Student: The target is the PhnA protein N-terminal proteobacterial domain-containing protein: MSLPPDLQARSGGACELCHSTDGVEAHVVSPREEAVAVCGPCRAGVNGALGDLHRWHCLQETAWSEHPAVQVVAWRLLGQIGESWAAELREQLYLDEDTAEWARAGEGAGAGSGAGEEGAPGRPTVDSHGAELHSGDSVTLIKDLDVKGAGFTAKRGTLVKDIRLAEDPELIEGRVNKTVIYLRTEFLKKA
The starting minibinder is: NEEIALMERIVENFEEYAETYETVEELIEFFRRVLKRRPSKKVMRLRNRLMRQVYYWLKSRFISQ

Tutor: Every structure and binding outcome here comes from a prediction model, not from measurement.

Student: Up, down or flat: predicted binding after Y56R?

Tutor: Flat, so Tyr56 stays. It packs against and hydrogen-bonds to target Glu61. Arginine forms a salt bridge there instead, but binder Arg52 loses its own bridge to that glutamate, so the changes may cancel.

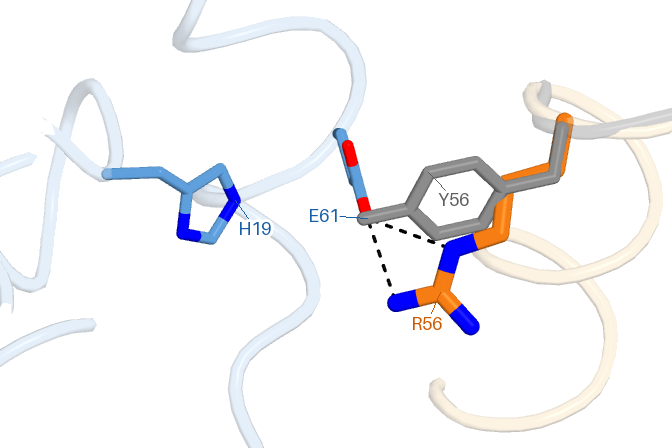
Y56R beside target His19 and Glu61, with the old side chain gray, the new one orange and target residues blue. Throughout, dashed lines are the polar contacts of just the one model drawn; only those that persist from model to model count as bonds in the text.

Student: Assume R45Q/Q65D is introduced. Is binding predicted to drop?

Tutor: No, it stays about level, and neither swap is kept. Position 45 only grazes target Glu66 either way. Asp65, at the binder's tip, gains a salt bridge to target Lys143, perhaps too exposed to add much.

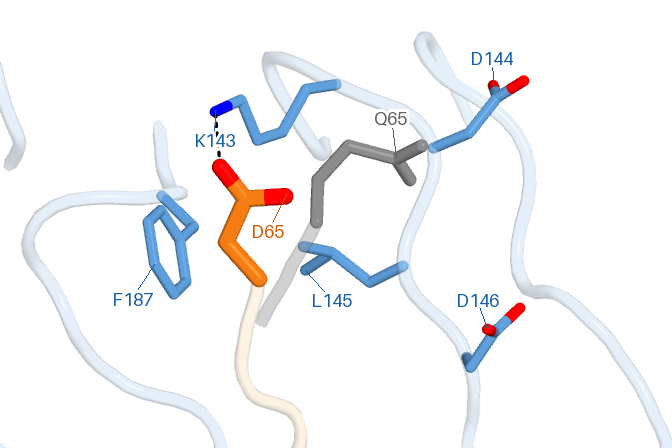
Q65D with target Lys143, Asp146 and nearby residues.

Student: Claim: K59R/S64A is predicted to beat the best design so far. Agree?

Tutor: Agreed, and both swaps carry forward. Arg59 rests against target Tyr182, which lysine only brushed. In the binder's strand, Ser64 hardly reached target Asp146, whereas Ala64 packs against target Leu145 and pairs backbones with Tyr182. The strand may sit better, though either swap could be responsible.

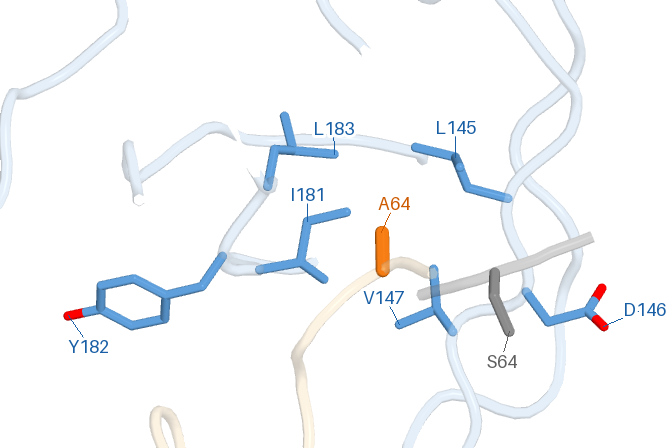
S64A near target Leu145 and Tyr182, with the old binder laid onto the new pose.

Student: Which way does the prediction go for Y21K/R47G/M51L/F62W?

Tutor: Far down, with no reliable pose. The mutant alters both ends of the interface: binder Arg47 and Met51 lay on target Trp64, while binder Tyr21 and Phe62 met the region around target Thr179. No single swap can be blamed.

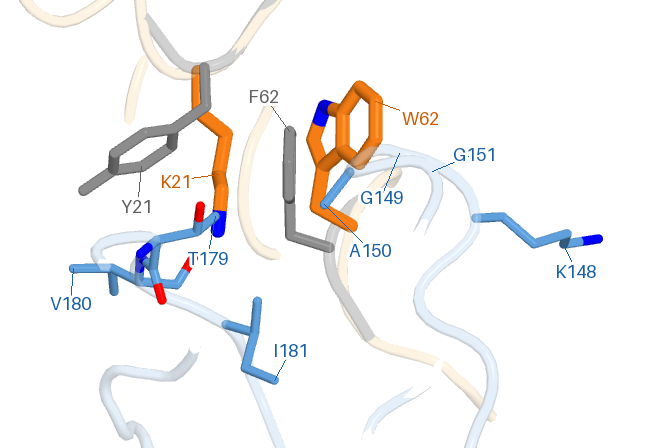
F62W and Y21K near target Gly149, Thr179 and Ile181, laid onto the earlier design's pose.

Student: Suppose we make R47F/Y56R/R59K/S60E. Is binding predicted to drop?

Tutor: Yes, sharply. Phe47 still lies on target Trp64 but cannot make arginine's hydrogen bond to the backbone of target Gln92. Binder Arg56 and Arg52 lose polar links to target Glu61. Lys59 still meets target Tyr182, and Glu60 just skims target Lys148. The lost polar contacts may matter, though Y56R alone was neutral earlier.

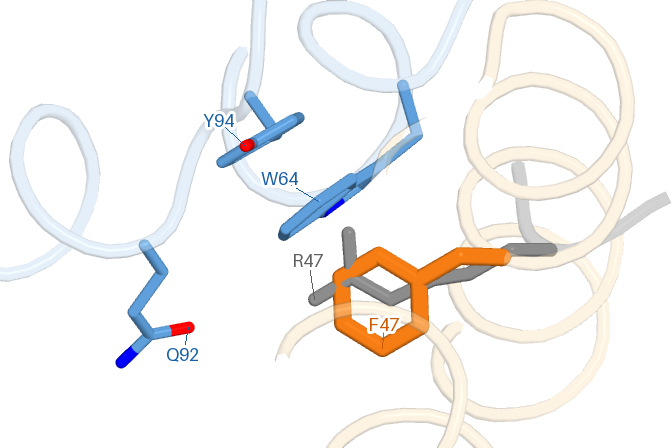
R47F with target Trp64, Gln92 and Tyr94.

Student: Claim: N48K/M51F/F62W/Q65M binds better in the model. Agree?

Tutor: Disagree; it is far worse, and its pose is uncertain. Binder Asn48 hydrogen-bonded to the backbone of target Trp64 and Ser65, with Met51 packed alongside. Binder Phe62 and Gln65 made backbone bonds to target Tyr182 and Asp146, respectively. Larger side chains may crowd these sites, but that is a guess.

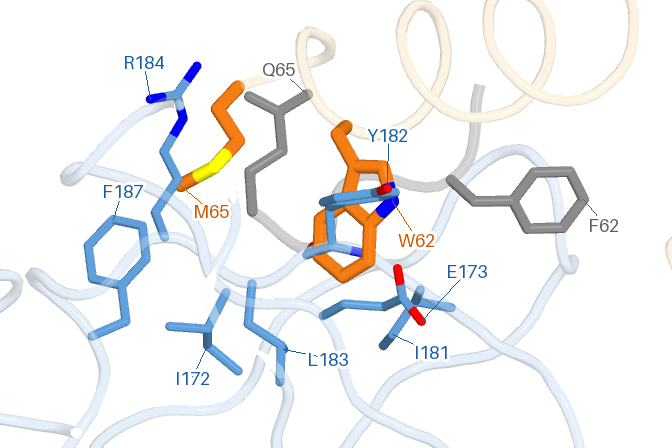
F62W and Q65M near target Ile181, Tyr182 and Phe187, laid onto the earlier design's pose.

Student: Up, down or flat for predicted binding with N48H/I63V?

Tutor: Down, by a lot. His48 keeps asparagine's backbone hydrogen bonds and also reaches target Gln71, while Val63 touches the target as lightly as isoleucine did. The contacts don't explain this drop.

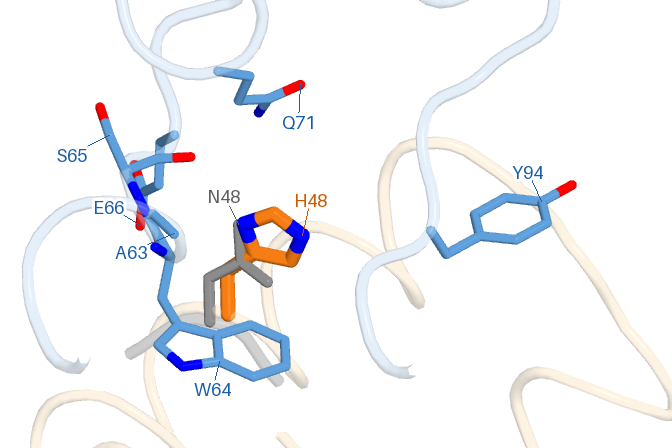
N48H with target Trp64, Ser65 and Gln71.

Student: Assume R59F goes in. Does predicted binding fall?

Tutor: Yes, so Arg59 stays. Phenylalanine keeps the contact with target Tyr182 and adds target Leu171, but binder Tyr21 loses its hydrogen bond to the backbone of target Val180. With target Asp168 nearby, a positive side chain may suit this spot better than a purely hydrophobic one.

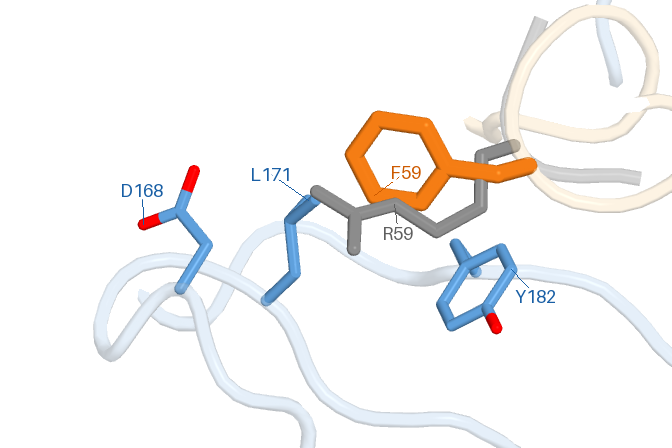
R59F with target Asp168, Leu171 and Tyr182.

Student: Claim: M44I is a better predicted binder than the best design so far. Agree?

Tutor: Agreed, and it is kept. From the binder's third helix, both residues pack against target Tyr94 and Asp96, so the contacts reveal no cause. The stiffer, branched isoleucine may give up less freedom on binding.

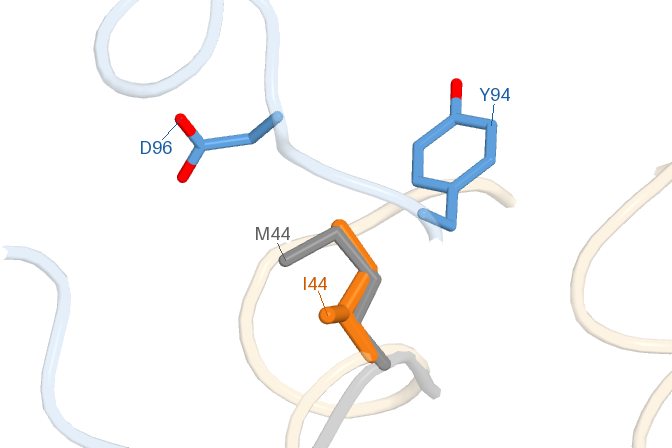
M44I with target Tyr94 and Asp96.

Student: And predicted binding after I63R: up, down or flat?

Tutor: Flat, so Ile63 remains. It only skims target Asp146, Val147, Tyr182 and Arg184, and arginine finds no lasting partner. This side chain seems to contribute little.

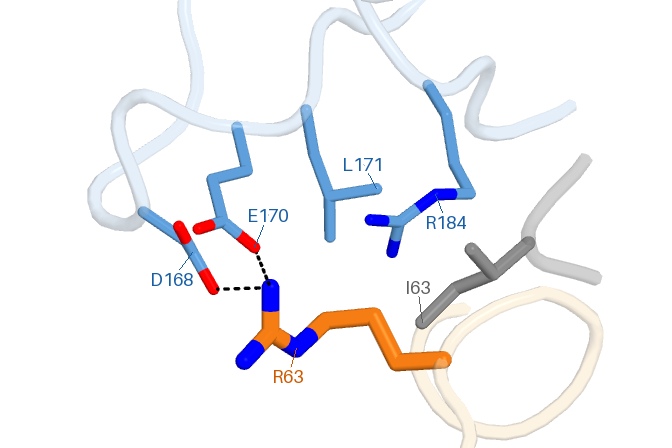
I63R near target Asp168, Glu170, Leu171 and Arg184, with the old binder laid onto the new pose.

Student: Assume E29S/L58R/F62V/Q65M is introduced. Is binding predicted to drop?

Tutor: No, it rises, and all four carry forward. Val62 lies against target Leu145, Val147 and Ile181, leaving Phe62's contacts with target Gly149, Ala150 and Thr179. Met65 packs along target Asp144 to Asp146 and Thr153, and its backbone bond moves from Asp146 to Asp144. Arg58 meets target Tyr182 as leucine did, and position 29 stays clear of the target. The strand seems to settle into a new alignment, but no swap can be credited alone.

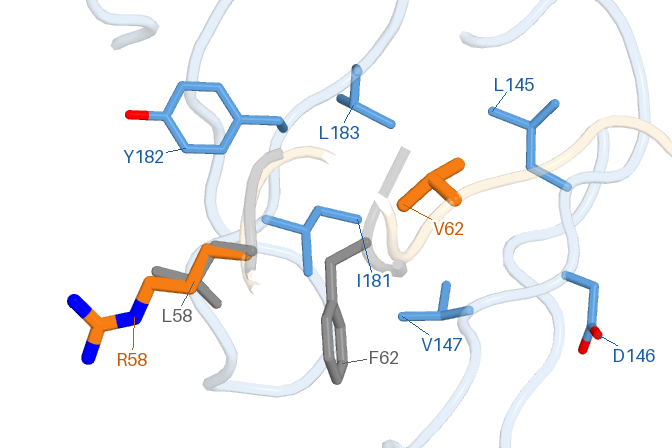
F62V and L58R near target Leu145, Val147, Ile181 and Tyr182, with the old binder laid onto the new pose.

Student: Claim: E22G/I63R improves predicted binding. Agree?

Tutor: Disagree; it is about equal, and neither swap is kept. Position 22 has no steady partner. Arg63 keeps the backbone bond to target Asp146 and trades packing on target Lys148 for a salt bridge to Asp146. Meanwhile binder Arg59 loses its bridge to target Asp168, possibly offsetting any gain.

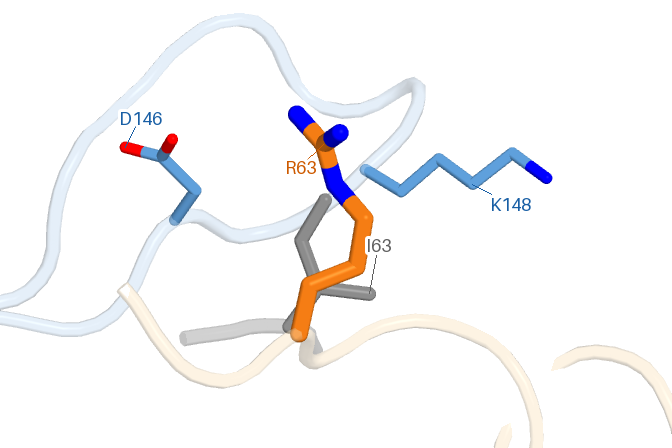
I63R with target Asp146 and Lys148.

Student: Up, down or flat in the model: K41R/Y56Q/R61F/A64L?

Tutor: Steeply down. Ala64 sat against target Phe187, but Leu64 finds no stable contact, perhaps for lack of room. Phe61 packs on target Lys148, relieving a like-charge pairing but losing the backbone bond. Arg41 loosens from target Asp96, and Gln56 keeps only the hydrogen bond to target Glu61. Any of these could contribute.

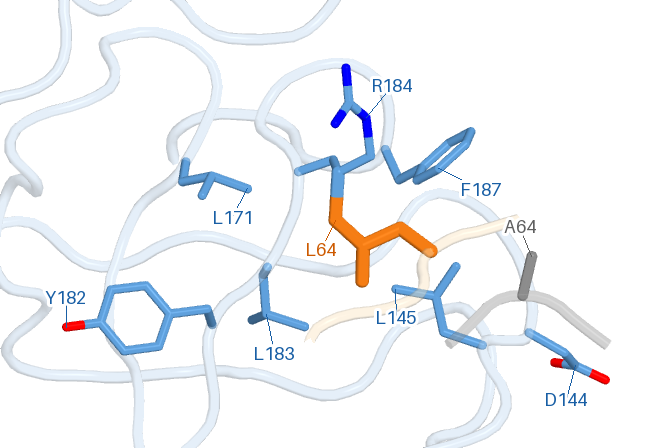
A64L with target Leu145, Arg184 and Phe187.

Student: Suppose R47Q/N48F/R59V/A64R is made. Is binding predicted to drop?

Tutor: Yes, heavily. Gln47 lets go of target Trp64 and Gln92. Phe48 packs more widely but loses the hydrogen bond to target Ser65. Val59 cannot bridge to target Asp168, and Arg64 lands beside the equally positive target Arg184. Extra packing apparently cannot offset the rest.

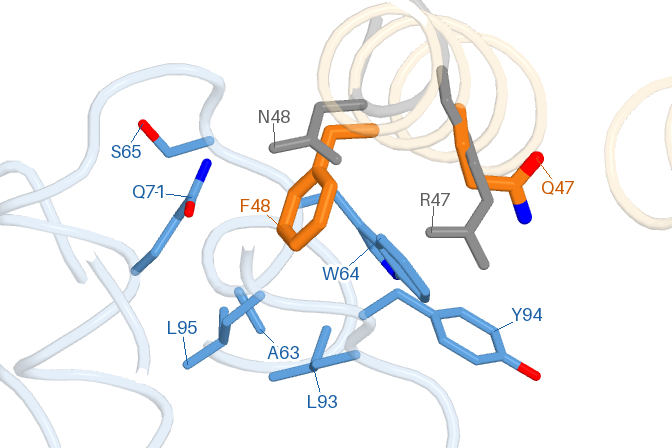
N48F and R47Q with target Trp64, Ser65, Gln71 and Tyr94.

Student: Claim: R52L/Y56A/R58K/A64V is predicted to beat the best design so far. Agree?

Tutor: Disagree; it is much worse. Target Glu61 loses both the salt bridge from binder Arg52 and the hydrogen bond from binder Tyr56, a plausible cost. Val64 only grazes target Phe187, while Lys58 stays on target Tyr182 and adds a hydrogen bond to the backbone of target Val180.

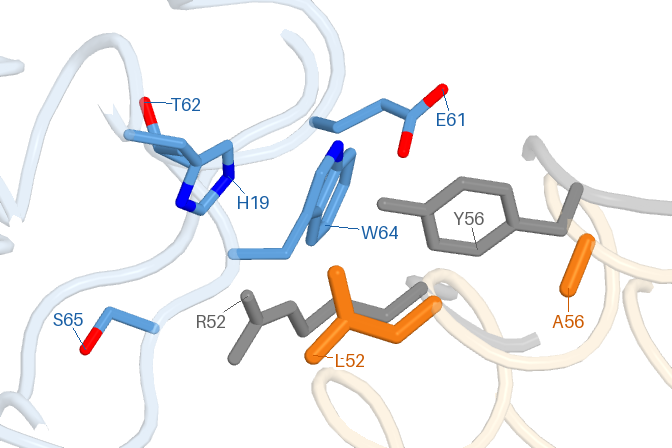
R52L and Y56A with target Glu61 and Trp64.

Student: Up, down or flat: predicted binding after L35F/R52L/I63E/A64H?

Tutor: Down. Leu52 packs against target Glu61 but cannot pair with its charge. Glu63 loses the backbone bond to target Asp146 and brings a like charge beside it, and His64 leaves target Phe187. Phe35 meets target Tyr94 just as leucine did, so the other swaps look likelier causes.

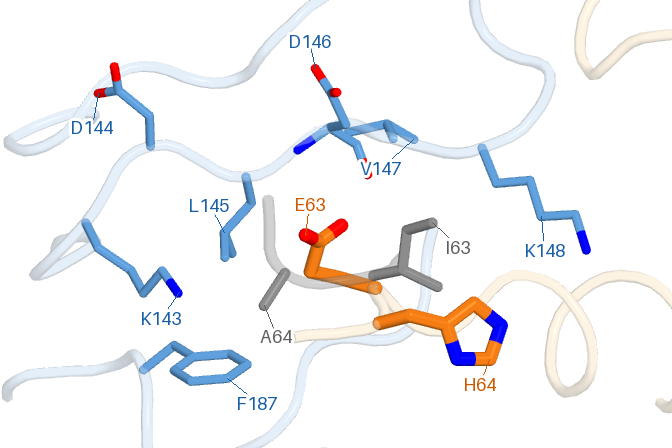
I63E and A64H with target Asp146, Lys148 and Phe187.

Student: Assume Y21N/N48F/Y55G/V62L is introduced. Is binding predicted to drop?

Tutor: Yes, drastically, and no dependable pose emerges. Binder Tyr21 covered target Val147, Gly149, Ala150, Thr179 and Ile181, with binder Val62 beside it. Binder Tyr55 lay on target Gln60 and Glu61, and binder Asn48 on target Trp64. Removing both rings probably costs packing, though the swaps can't be separated.

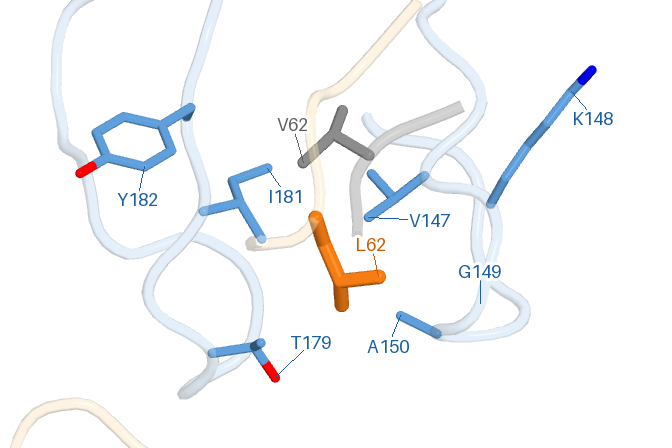
V62L with target Val147, Gly149 and Ile181.

Student: Which design comes out best overall?

Tutor: The one carrying E29S/M44I/L58R/K59R/F62V/A64's swap from serine, S64A, and Q65M. It is predicted to bind far better than the start, with a confidently modelled interface: NEEIALMERIVENFEEYAETYETVEELISFFRRVLKRRPSKKVIRLRNRLMRQVYYWRRSRVIAM

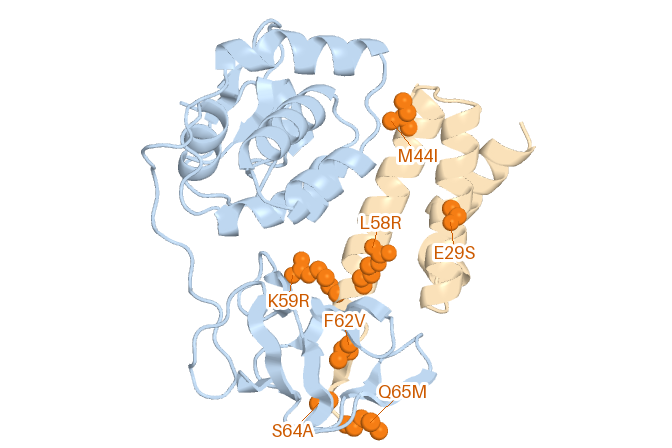
The final complex, with the target pale blue, the binder pale orange and side chains that differ from the start as orange spheres.

Student: So what does this target want from a binder?

Tutor: The predictions favor covering two patches. At one, binder Arg47, Asn48, Met51 and Arg52 surround target Trp64, with Arg47 and Asn48 also hydrogen-bonding to the target's backbone. Target Glu61 takes positive or hydrogen-bonding partners at binder positions 52 and 56, with Tyr55 packed alongside. Against target Tyr94, isoleucine is favored over methionine at binder position 44.

At the other, binder Tyr21 and Val62 cover hydrophobic target Val147 and Ile181, while binder Arg58 and Arg59 lie on target Tyr182, with Arg59 also reaching target Asp168. The binder's tail bonds to the target's backbone, with a small Ala64 against target Phe187 and a long, nonpolar Met65 by target Leu145.

The predictions disfavor phenylalanine at binder position 59, and new salt bridges from 63 or 65 brought no net gain. Be wary too of replacing binder Tyr21, Arg47, Asn48 or Arg52, or of enlarging Ala64, though that evidence comes only from mutants with several swaps.